The starting design was a nanobody of 121 residues with no settled place on its target, an HpaII family restriction endonuclease from Sphingobacteriaceae, or possibly one domain of it. All structures and binding effects described here were computed rather than measured.

Target sequence: MYIFVTMLQGLKALYIVIRNGEAICFETNLRAFVRKFEEIEGESRNFDFFYRKFKRERLFKLTLSGKEYTFQKLL

Starting nanobody: EVQLVESGGGLVQPGGSLRLSCAASGRTSSTSIYGWFRQAPGKGRELVASILARRPQTYYPDSVEGRFTISRDNAKRMVYLQMNSLRAEDTAVYYCAALVYDSNYTPTDYWGQGTQVTVSS

A model of the two together, with the target as the first chain:
């Protein structure tokens, strides 16, 4: 159950990325999310990649430089 | 399993400050996000602050931005909420919460019992 996430009042979306059980970052705006992930991890796919992916899937995995990340749109 | 216990609530005048504490126990190393929520009588529970368990990122809704500050001390397994410039509309039961991901990336949330904050002249 996602009570914690669904109770994030006023949000239209919540994006999160997790690796090895650690939440690396989250944001309420996809463009900001992609920017912050790239700042923290040093590489990423571009905004359009995430935009198209999240239109089809609320959860997906991506491997970047040998590291596996799980991306979720929680709202 | 994570257990959470809130403390520090009470009665305060408008414009005043309170600091809430949340003691975490159990398998706290698996927590991904801590948060503070509040619930006023007859209303739904709403987030007022969250913090990543092992990174400095925080989040605040517009209603408390600039007035509330979440922090944590992982060595002491404590989460705090500093509430400044309190208003009557901040009156609520405040809950500490933890979001935990398992190996299947299914989040589970754990909640404390709540602590009452009353802002009244």
């Amino acid at each position: 159950m996602y009570i914690f996430v669904t109770m994030l009042q006023g949000l239209k979306a919540l994006y999160i990325v997790i690796r090895n059980g650690e939440a690396i970052c989250f944001e309420t705006n996809l463009r900001a999310f992609v920017r912050k992930f790239e700042e923290i991890e040093g590489e990423s796919r571009n905004f359009d990649f995430f935009y198209r992916k999240f239109k089809r899937e609320r959860l997906f995995k991506l491997t970047l430089s040998g590291k596996e990340y799980t991306f979720q749109k929680l709202l | 399993e994570v257990q959470l216990v809130e403390s520090g609530g009470g009665l305060v005048q408008p414009g005043g400050s309170l600091r809430l504490s949340c003691a975490a126990s159990g398998r706290t190393s698996s927590t991904s996000i801590y948060g503070w929520f509040r619930q006023a009588p007859g209303k739904g529970r709403e987030l007022v602050a969250s913090i990543l368990a092992r990174r400095p990122q925080t989040y605040y809704p517009d209603s408390v931005e600039g007035r509330f500050t979440i922090s944590r001390d992982n060595a002491k397994r404590m989460v705090y909420l500093q509430m400044n410039s309190l208003r009557a509309e901040d009156t609520a039961v405040y809950y500490c919460a933890a979001l935990v991901y398992d190996s299947n990336y299914t989040p589970t949330d754990y909640w404390g019992q709540g602590t009452q904050v009353t802002v009244s002249s």

Residues are numbered sequentially along each chain, not by an antibody scheme. Each design was made from the best one so far, the incumbent, and compared with it.

The first design carried Tyr105→Phe and Thr108→Ser in the nanobody's CDR3 loop, where neither original residue had an identifiable partner. The pair was predicted to render the binder less sticky toward the target. Removing a hydroxyl and a methyl group left its placement uncertain, and both replacements were dropped.

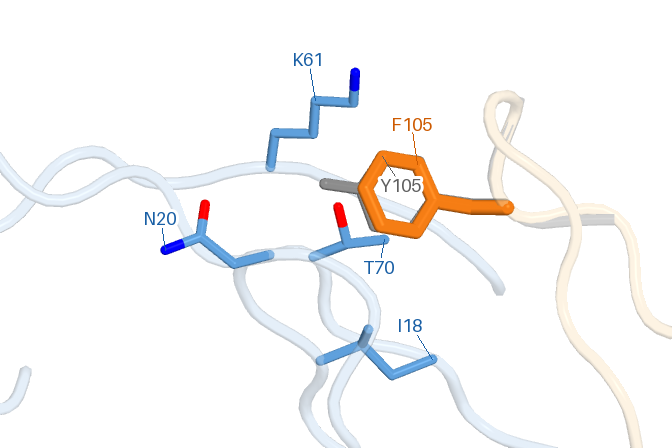
Tyr105→Phe near target Ile18, Asn20, Lys61 and Thr70, with the old side chain gray, the new one orange and target residues blue, as in all close-ups. These views use one predicted model apiece and draw its polar contacts as dashes; only those that persist from model to model count as bonds in the text.

The second design combined Leu52→Phe in CDR2 with Tyr105→Ile, again at positions without known contacts. The modelled interaction lost strength against the incumbent. One loop had gained an aromatic ring and the other had lost one, but no reliable pose emerged to explain the result.

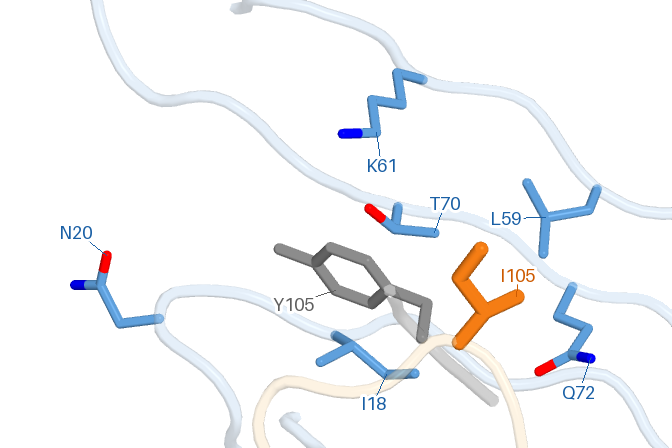
Tyr105→Ile near target Ile18, Leu59, Lys61 and Gln72.

Tyr59→Arg in CDR2 and Leu99→Asp in CDR3 put charges in place of two largely nonpolar residues whose partners were unknown. The prediction flagged a possible loss of affinity. Charges are costly to bury, although with the binder still unplaced that explanation could not be checked.

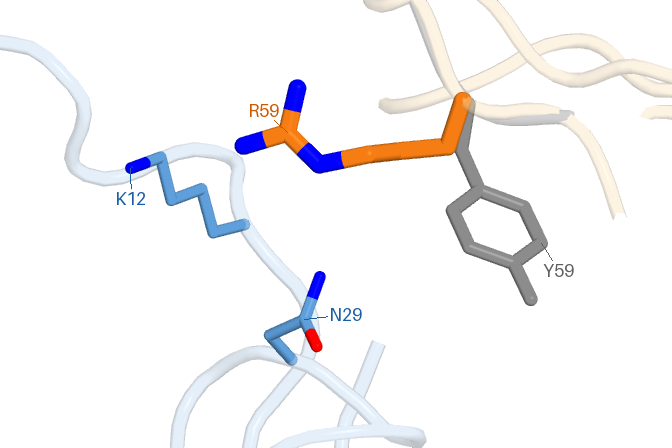
Tyr59→Arg near target Lys12 and Asn29, with the old binder laid onto the new pose.

Ser32→Arg and Ile33→Val altered neighboring CDR1 residues, neither with an established contact. Together they were predicted to hurt binding. The long cation and shortened hydrophobic side chain produced no dependable interface, and the starting design stayed.

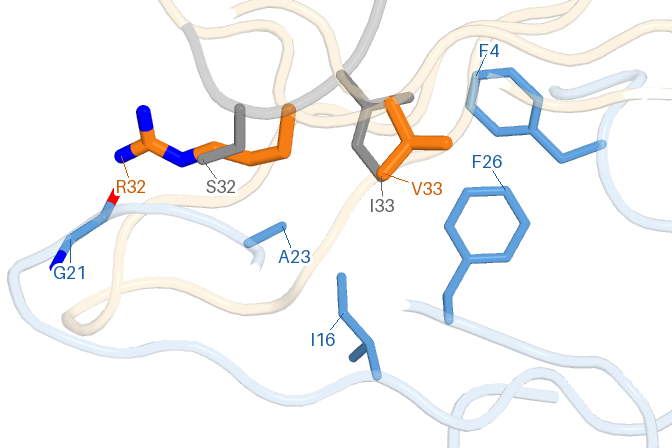
Ser32→Arg and Ile33→Val near target Phe4, Ile16, Ala23 and Phe26.

Tyr105→Asn and Pro107→Asp made a still unplaced stretch of CDR3 more polar. Set against the incumbent, this design was a weaker predicted binder. Its position also remained unresolved, so no particular contact could be blamed.

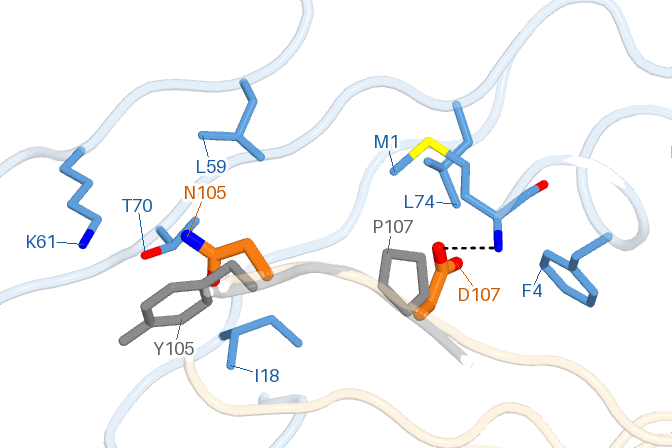
Tyr105→Asn and Pro107→Asp near target Met1, Phe4, Leu59 and Leu74.

Thr106→Ile and Pro107→Arg changed the same stretch, where the old residues had no assignable partners. The design was predicted to bind better and became the incumbent. A defined pose now appeared: Ile106 rested against Ile16, Ile18 and Leu74 on the target's strands, and its backbone hydrogen-bonded to target Gln72. Arg107 only grazed target Tyr2. Isoleucine, with a nonpolar branch in place of threonine's hydroxyl, plausibly suited this hydrophobic patch, but removing the proline may also have freed the backbone, and the two effects were not separated.

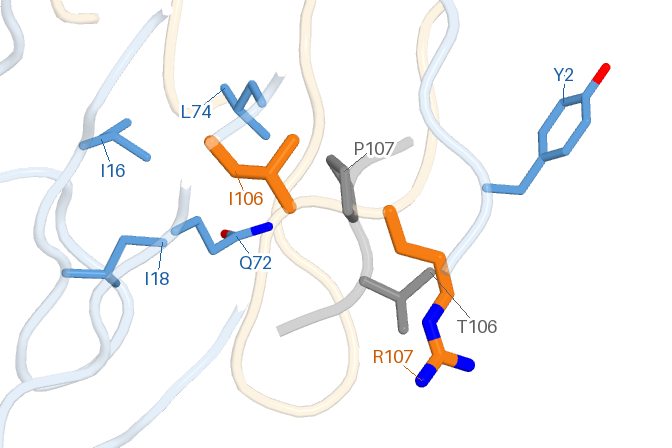
Thr106→Ile and Pro107→Arg with target Tyr2, Ile16, Ile18, Gln72 and Leu74.

The next design paired Tyr101→His with Arg107→Tyr in CDR3. Tyr101 had lain against target Ile18 and Gly21, while Arg107 had only its glancing contact with Tyr2. The pair left the modelled binder about as sticky as before and was not kept. His101 hydrogen-bonded to the backbone of target Gly21, and Tyr107 lay against target Gln72 and Leu74, hydrogen-bonding to the former. The pose shifted, bringing binder Ile33, Phe37 and Ala97 onto target Met7 but parting binder Gln57, Tyr59 and Ile106 from target Lys36, Thr28 and Ile16, respectively. Gains and losses apparently cancelled.

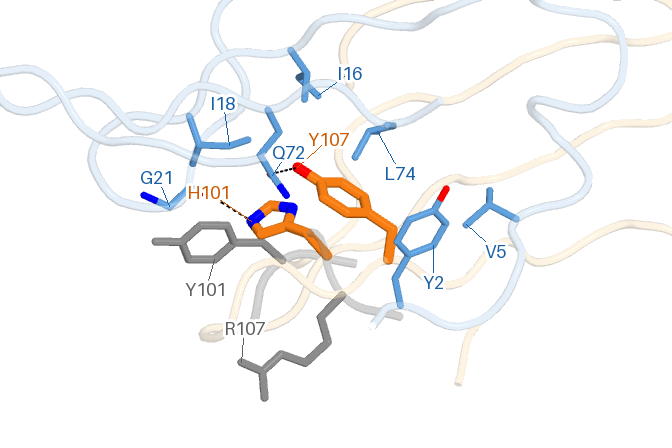
Tyr101→His and Arg107→Tyr with target Tyr2, Ile18, Gly21, Gln72 and Leu74.

Tyr101→Leu and Tyr105→Asn removed two rings from CDR3, the first from beside target Ile18 and Gly21, the second from against target Met1, Leu59 and Gln72. The computed interaction weakened, and the pose became unreliable. Asparagine offers little of tyrosine's broad packing surface, which may have mattered, though the leucine could have contributed too.

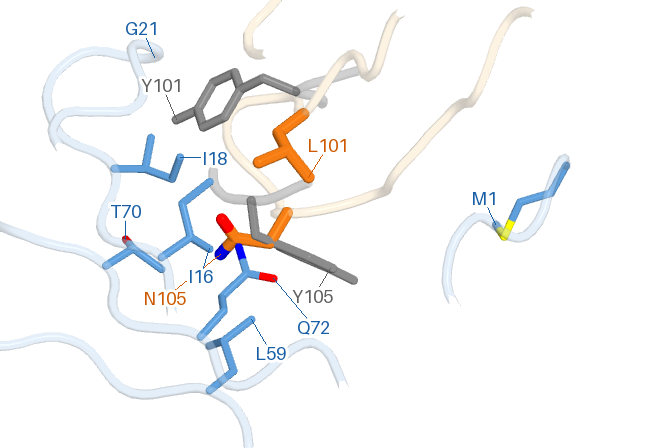
Tyr101→Leu and Tyr105→Asn near target Met1, Ile18, Gly21, Leu59 and Gln72.

Leu52→Tyr in CDR2 came with Asn104→Ser in CDR3. Leu52 had nestled against target Ala23 and Phe26, whereas Asn104 had merely brushed target Lys61 and Thr70. The prediction pointed to a loss of affinity, and the binder no longer held a definite position. A ring may have been too bulky for the leucine's site, in keeping with the earlier phenylalanine, but neither was tried alone.

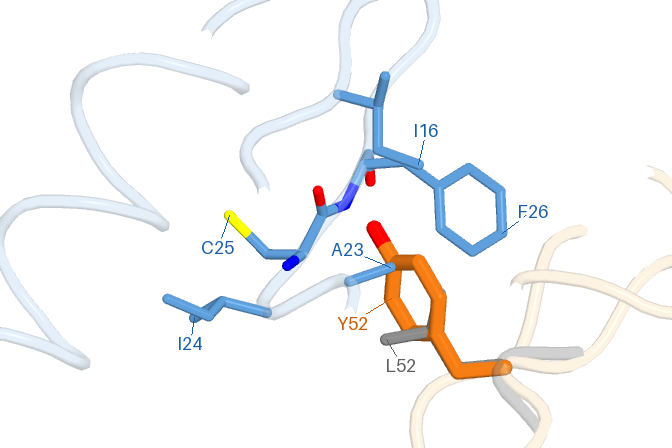
Leu52→Tyr near target Ile16, Ala23 and Phe26, with the variant laid onto the earlier design's pose.

Arg54→Lys was a single replacement in CDR2, where the arginine had leaned on target Glu22. It made no appreciable difference to predicted binding and was not adopted. Lysine kept the positive charge but found no lasting partner, suggesting that the arginine's contact contributed little.

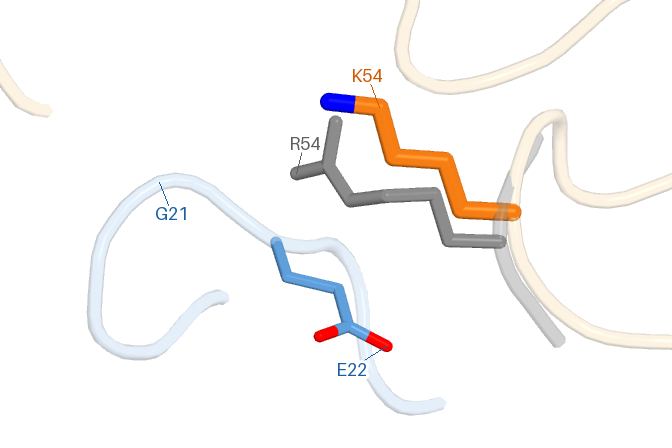
Arg54→Lys near target Gly21 and Glu22.

Ser50→Arg and Arg54→Tyr replaced CDR2 residues that had touched target Phe26 and Glu22, respectively. Set against the incumbent, the design was a roughly equivalent predicted binder, although in a different pose. Arg50 lay along target Met7 and Leu11 and hydrogen-bonded to the backbones of Met7 and Gln9. Tyr54 met target Phe26 and hydrogen-bonded to the backbone of Ala23. These bonds seemingly exchanged one arrangement for another of similar worth, and the incumbent stayed.

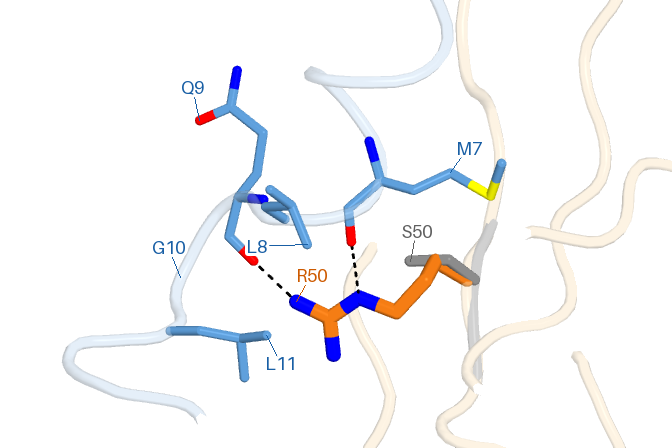
Ser50→Arg with target Met7, Leu8, Gln9 and Leu11, with the old binder laid onto the new pose.

Ile33→Arg in CDR1 was combined with Tyr59→Ser in CDR2. Ile33 had contacted target Ile16, and the binder's Tyr59 had covered target Phe26 and Thr28. The design was predicted to bind far worse, and its pose dissolved into uncertainty. Placing a charge against a hydrophobic strand and stripping a ring from beside Phe26 were both plausible causes.

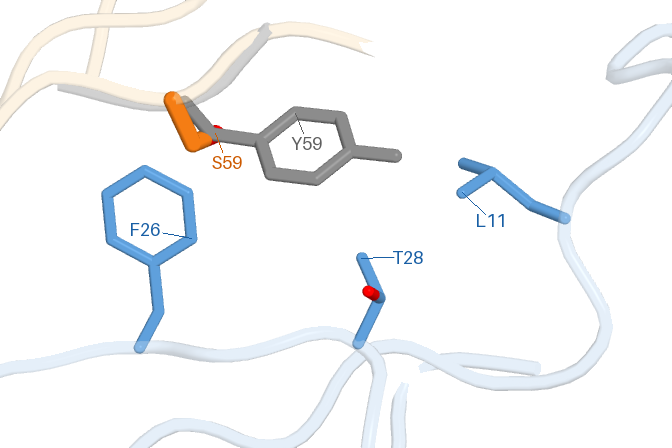
Tyr59→Ser near target Leu11, Phe26 and Thr28, with the variant laid onto the earlier design's pose.

Tyr59→Asn and Tyr105→Leu removed the binder's rings from target Phe26 and Thr28 at one site and from target Met1, Leu59 and Gln72 at the other. They rendered the modelled binder less sticky, with no trustworthy placement. The smaller side chains probably covered these surfaces less well, although the loss could not be divided between them.

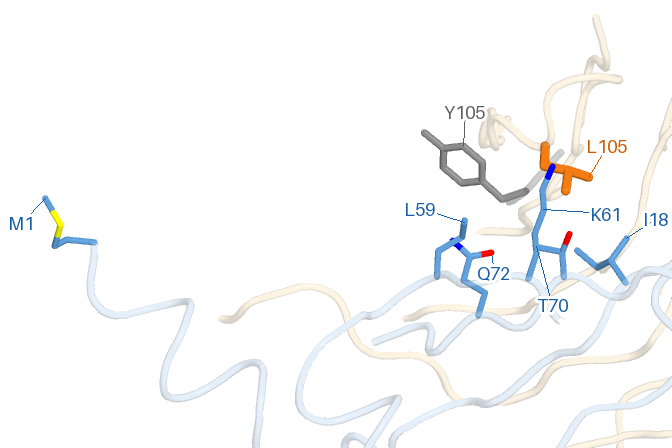
Tyr105→Leu near target Met1, Leu59, Lys61 and Gln72.

Thr108→Ser was next tried alone, at a CDR3 position that had no persistent contact with the target. The predicted interaction gained greatly in strength, and this design became the incumbent. The contacts did not explain the gain: Ser108 also stayed clear of the target, and binder Gln57 lost its contact with target Lys36. Losing threonine's branch may have eased the loop's conformation. The same replacement had been part of the weaker first design, but there it accompanied Tyr105→Phe in a binder lacking Ile106 and Arg107.

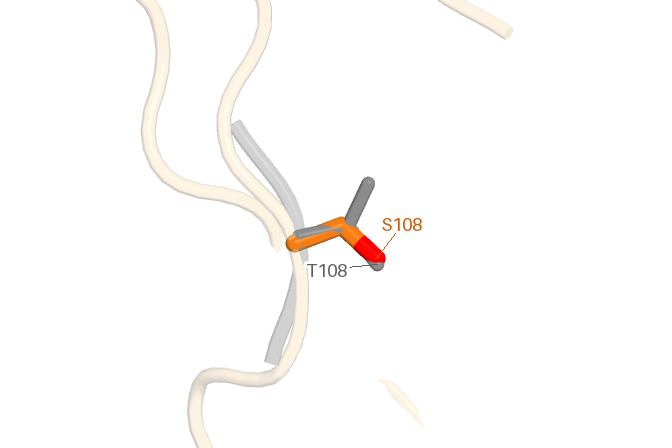
Thr108→Ser, with no target residue close enough to be drawn.

Ser32→Ala in CDR1 was paired with Tyr101→Met in CDR3. Ser32 had skimmed target Ala23, and Tyr101 had rested on target Ile18 and Gly21. The prediction indicated a gain in affinity, and both replacements were carried forward. Met101 kept the tyrosine's partners and added target Glu22, while Ala32 lightly touched target Ile16 and Ala23. Binder Asn104 now met target Ile18 and hydrogen-bonded to the backbone of Gly21, Ile106 gave up Ile18, and Gln57 regained target Lys36. A flexible, unbranched methionine may have let the loop settle around this turn in the target, though alanine's better match to nonpolar neighbors could share the credit.

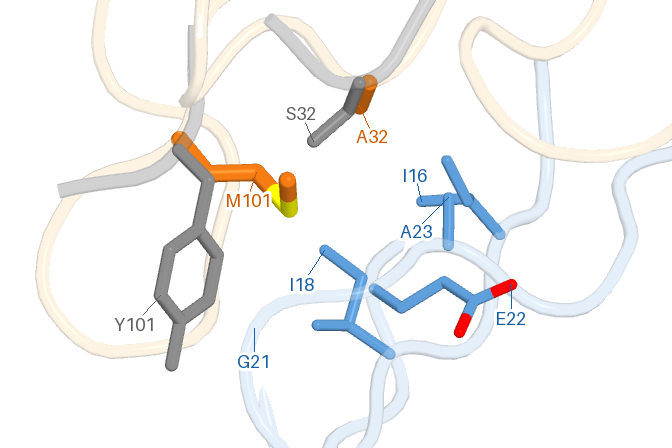
Ser32→Ala and Tyr101→Met with target Ile16, Ile18, Gly21, Glu22 and Ala23.

Arg54→Lys was then tried in the new incumbent, whose arginine still lay against target Glu22. It left predicted binding essentially unchanged and was set aside. This time lysine preserved the contact, so either long, positive side chain seemed acceptable beside the glutamate.

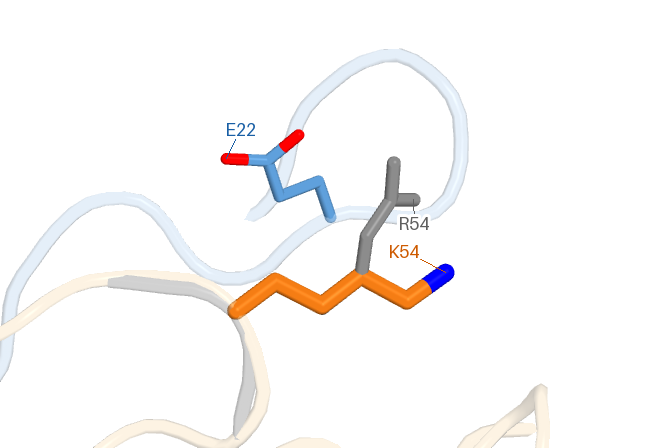
Arg54→Lys beside target Glu22.

Another design joined Arg54→Lys, at that same Glu22 contact, to Ser103→Gln, at a CDR3 position without a regular partner. Set against the incumbent, it was an equivalent predicted binder and was not retained. Lys54 again lay against target Glu22, and Gln103 just reached target Gly21, apparently too lightly to matter.

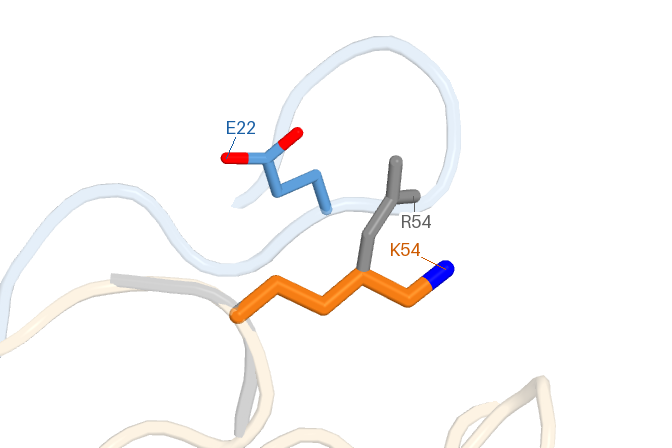
Arg54→Lys, from the design also carrying Ser103→Gln, beside target Glu22.

Ser103→Gln was also made alone, lengthening a side chain that had stood clear of the target. The design was predicted to bind no differently, and the incumbent stayed. Glutamine again only grazed target Gly21, consistent with a tolerant position at the rim of the interface.

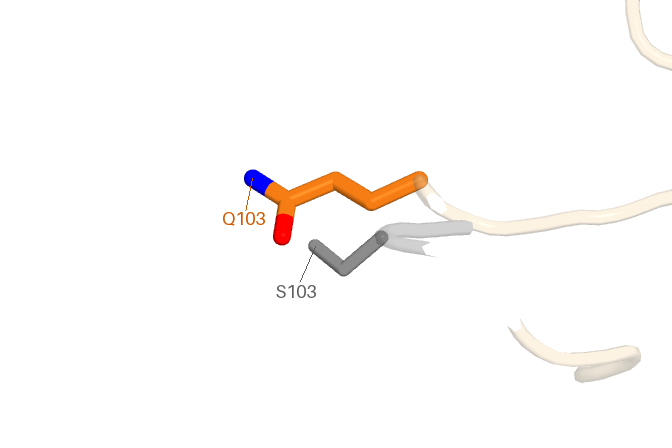
Ser103→Gln, with no target residue close enough to be drawn.

The best design overall carried Ser32→Ala, Tyr101→Met, Thr106→Ile, Pro107→Arg and Thr108→Ser. It was predicted to bind far better than the starting nanobody, through a confidently modelled interface.

Final nanobody: EVQLVESGGGLVQPGGSLRLSCAASGRTSSTAIYGWFRQAPGKGRELVASILARRPQTYYPDSVEGRFTISRDNAKRMVYLQMNSLRAEDTAVYYCAALVMDSNYIRSDYWGQGTQVTVSS

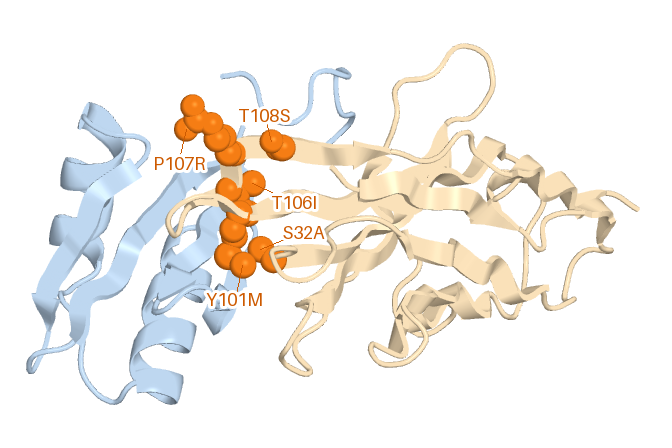
The whole final complex, with the target pale blue, the binder pale orange and the side chains that differ from the start shown as orange spheres.

Against this target, the predictions favored nonpolar cover for the strand residues Ile16, Ile18, Ala23, Phe26 and Leu74. In CDR3, Ile106 lay on target Ile16 and Leu74 with its backbone bonded to Gln72, flexible Met101 and Asn104 shared target Ile18 and Gly21, and Tyr105 met target Leu59. Binder Ile33, Ser50, Leu52, Gln57 and Tyr59 gathered around target Phe26, with Gln57 also bonding to its backbone. Binder Arg55 supplied a salt bridge to target Glu22. The target's N-terminal segment was held too: Ile3 by binder Asp109, Phe4 by Leu99 and framework Phe37, Leu8 by Phe37, Leu11 by Leu47, and Gln9 by the backbones of Gly44 and Arg45. Several of these supporting residues, including Arg55 and the framework positions, were never varied.

The predictions thus favored aliphatic side chains at binder positions 33, 52 and 106, tyrosines at 59 and 105, alanine at 32 together with methionine at 101, and serine at 108 once Ile106 and Arg107 were in place. Positions 54 and 103 tolerated the replacements tried, and new hydrogen bonds that came with a moved pose brought no net predicted gain. The changes to avoid were a charge at 33 or 99, a ring at 52 and the loss of either tyrosine, with the caution that each was tried only alongside another replacement.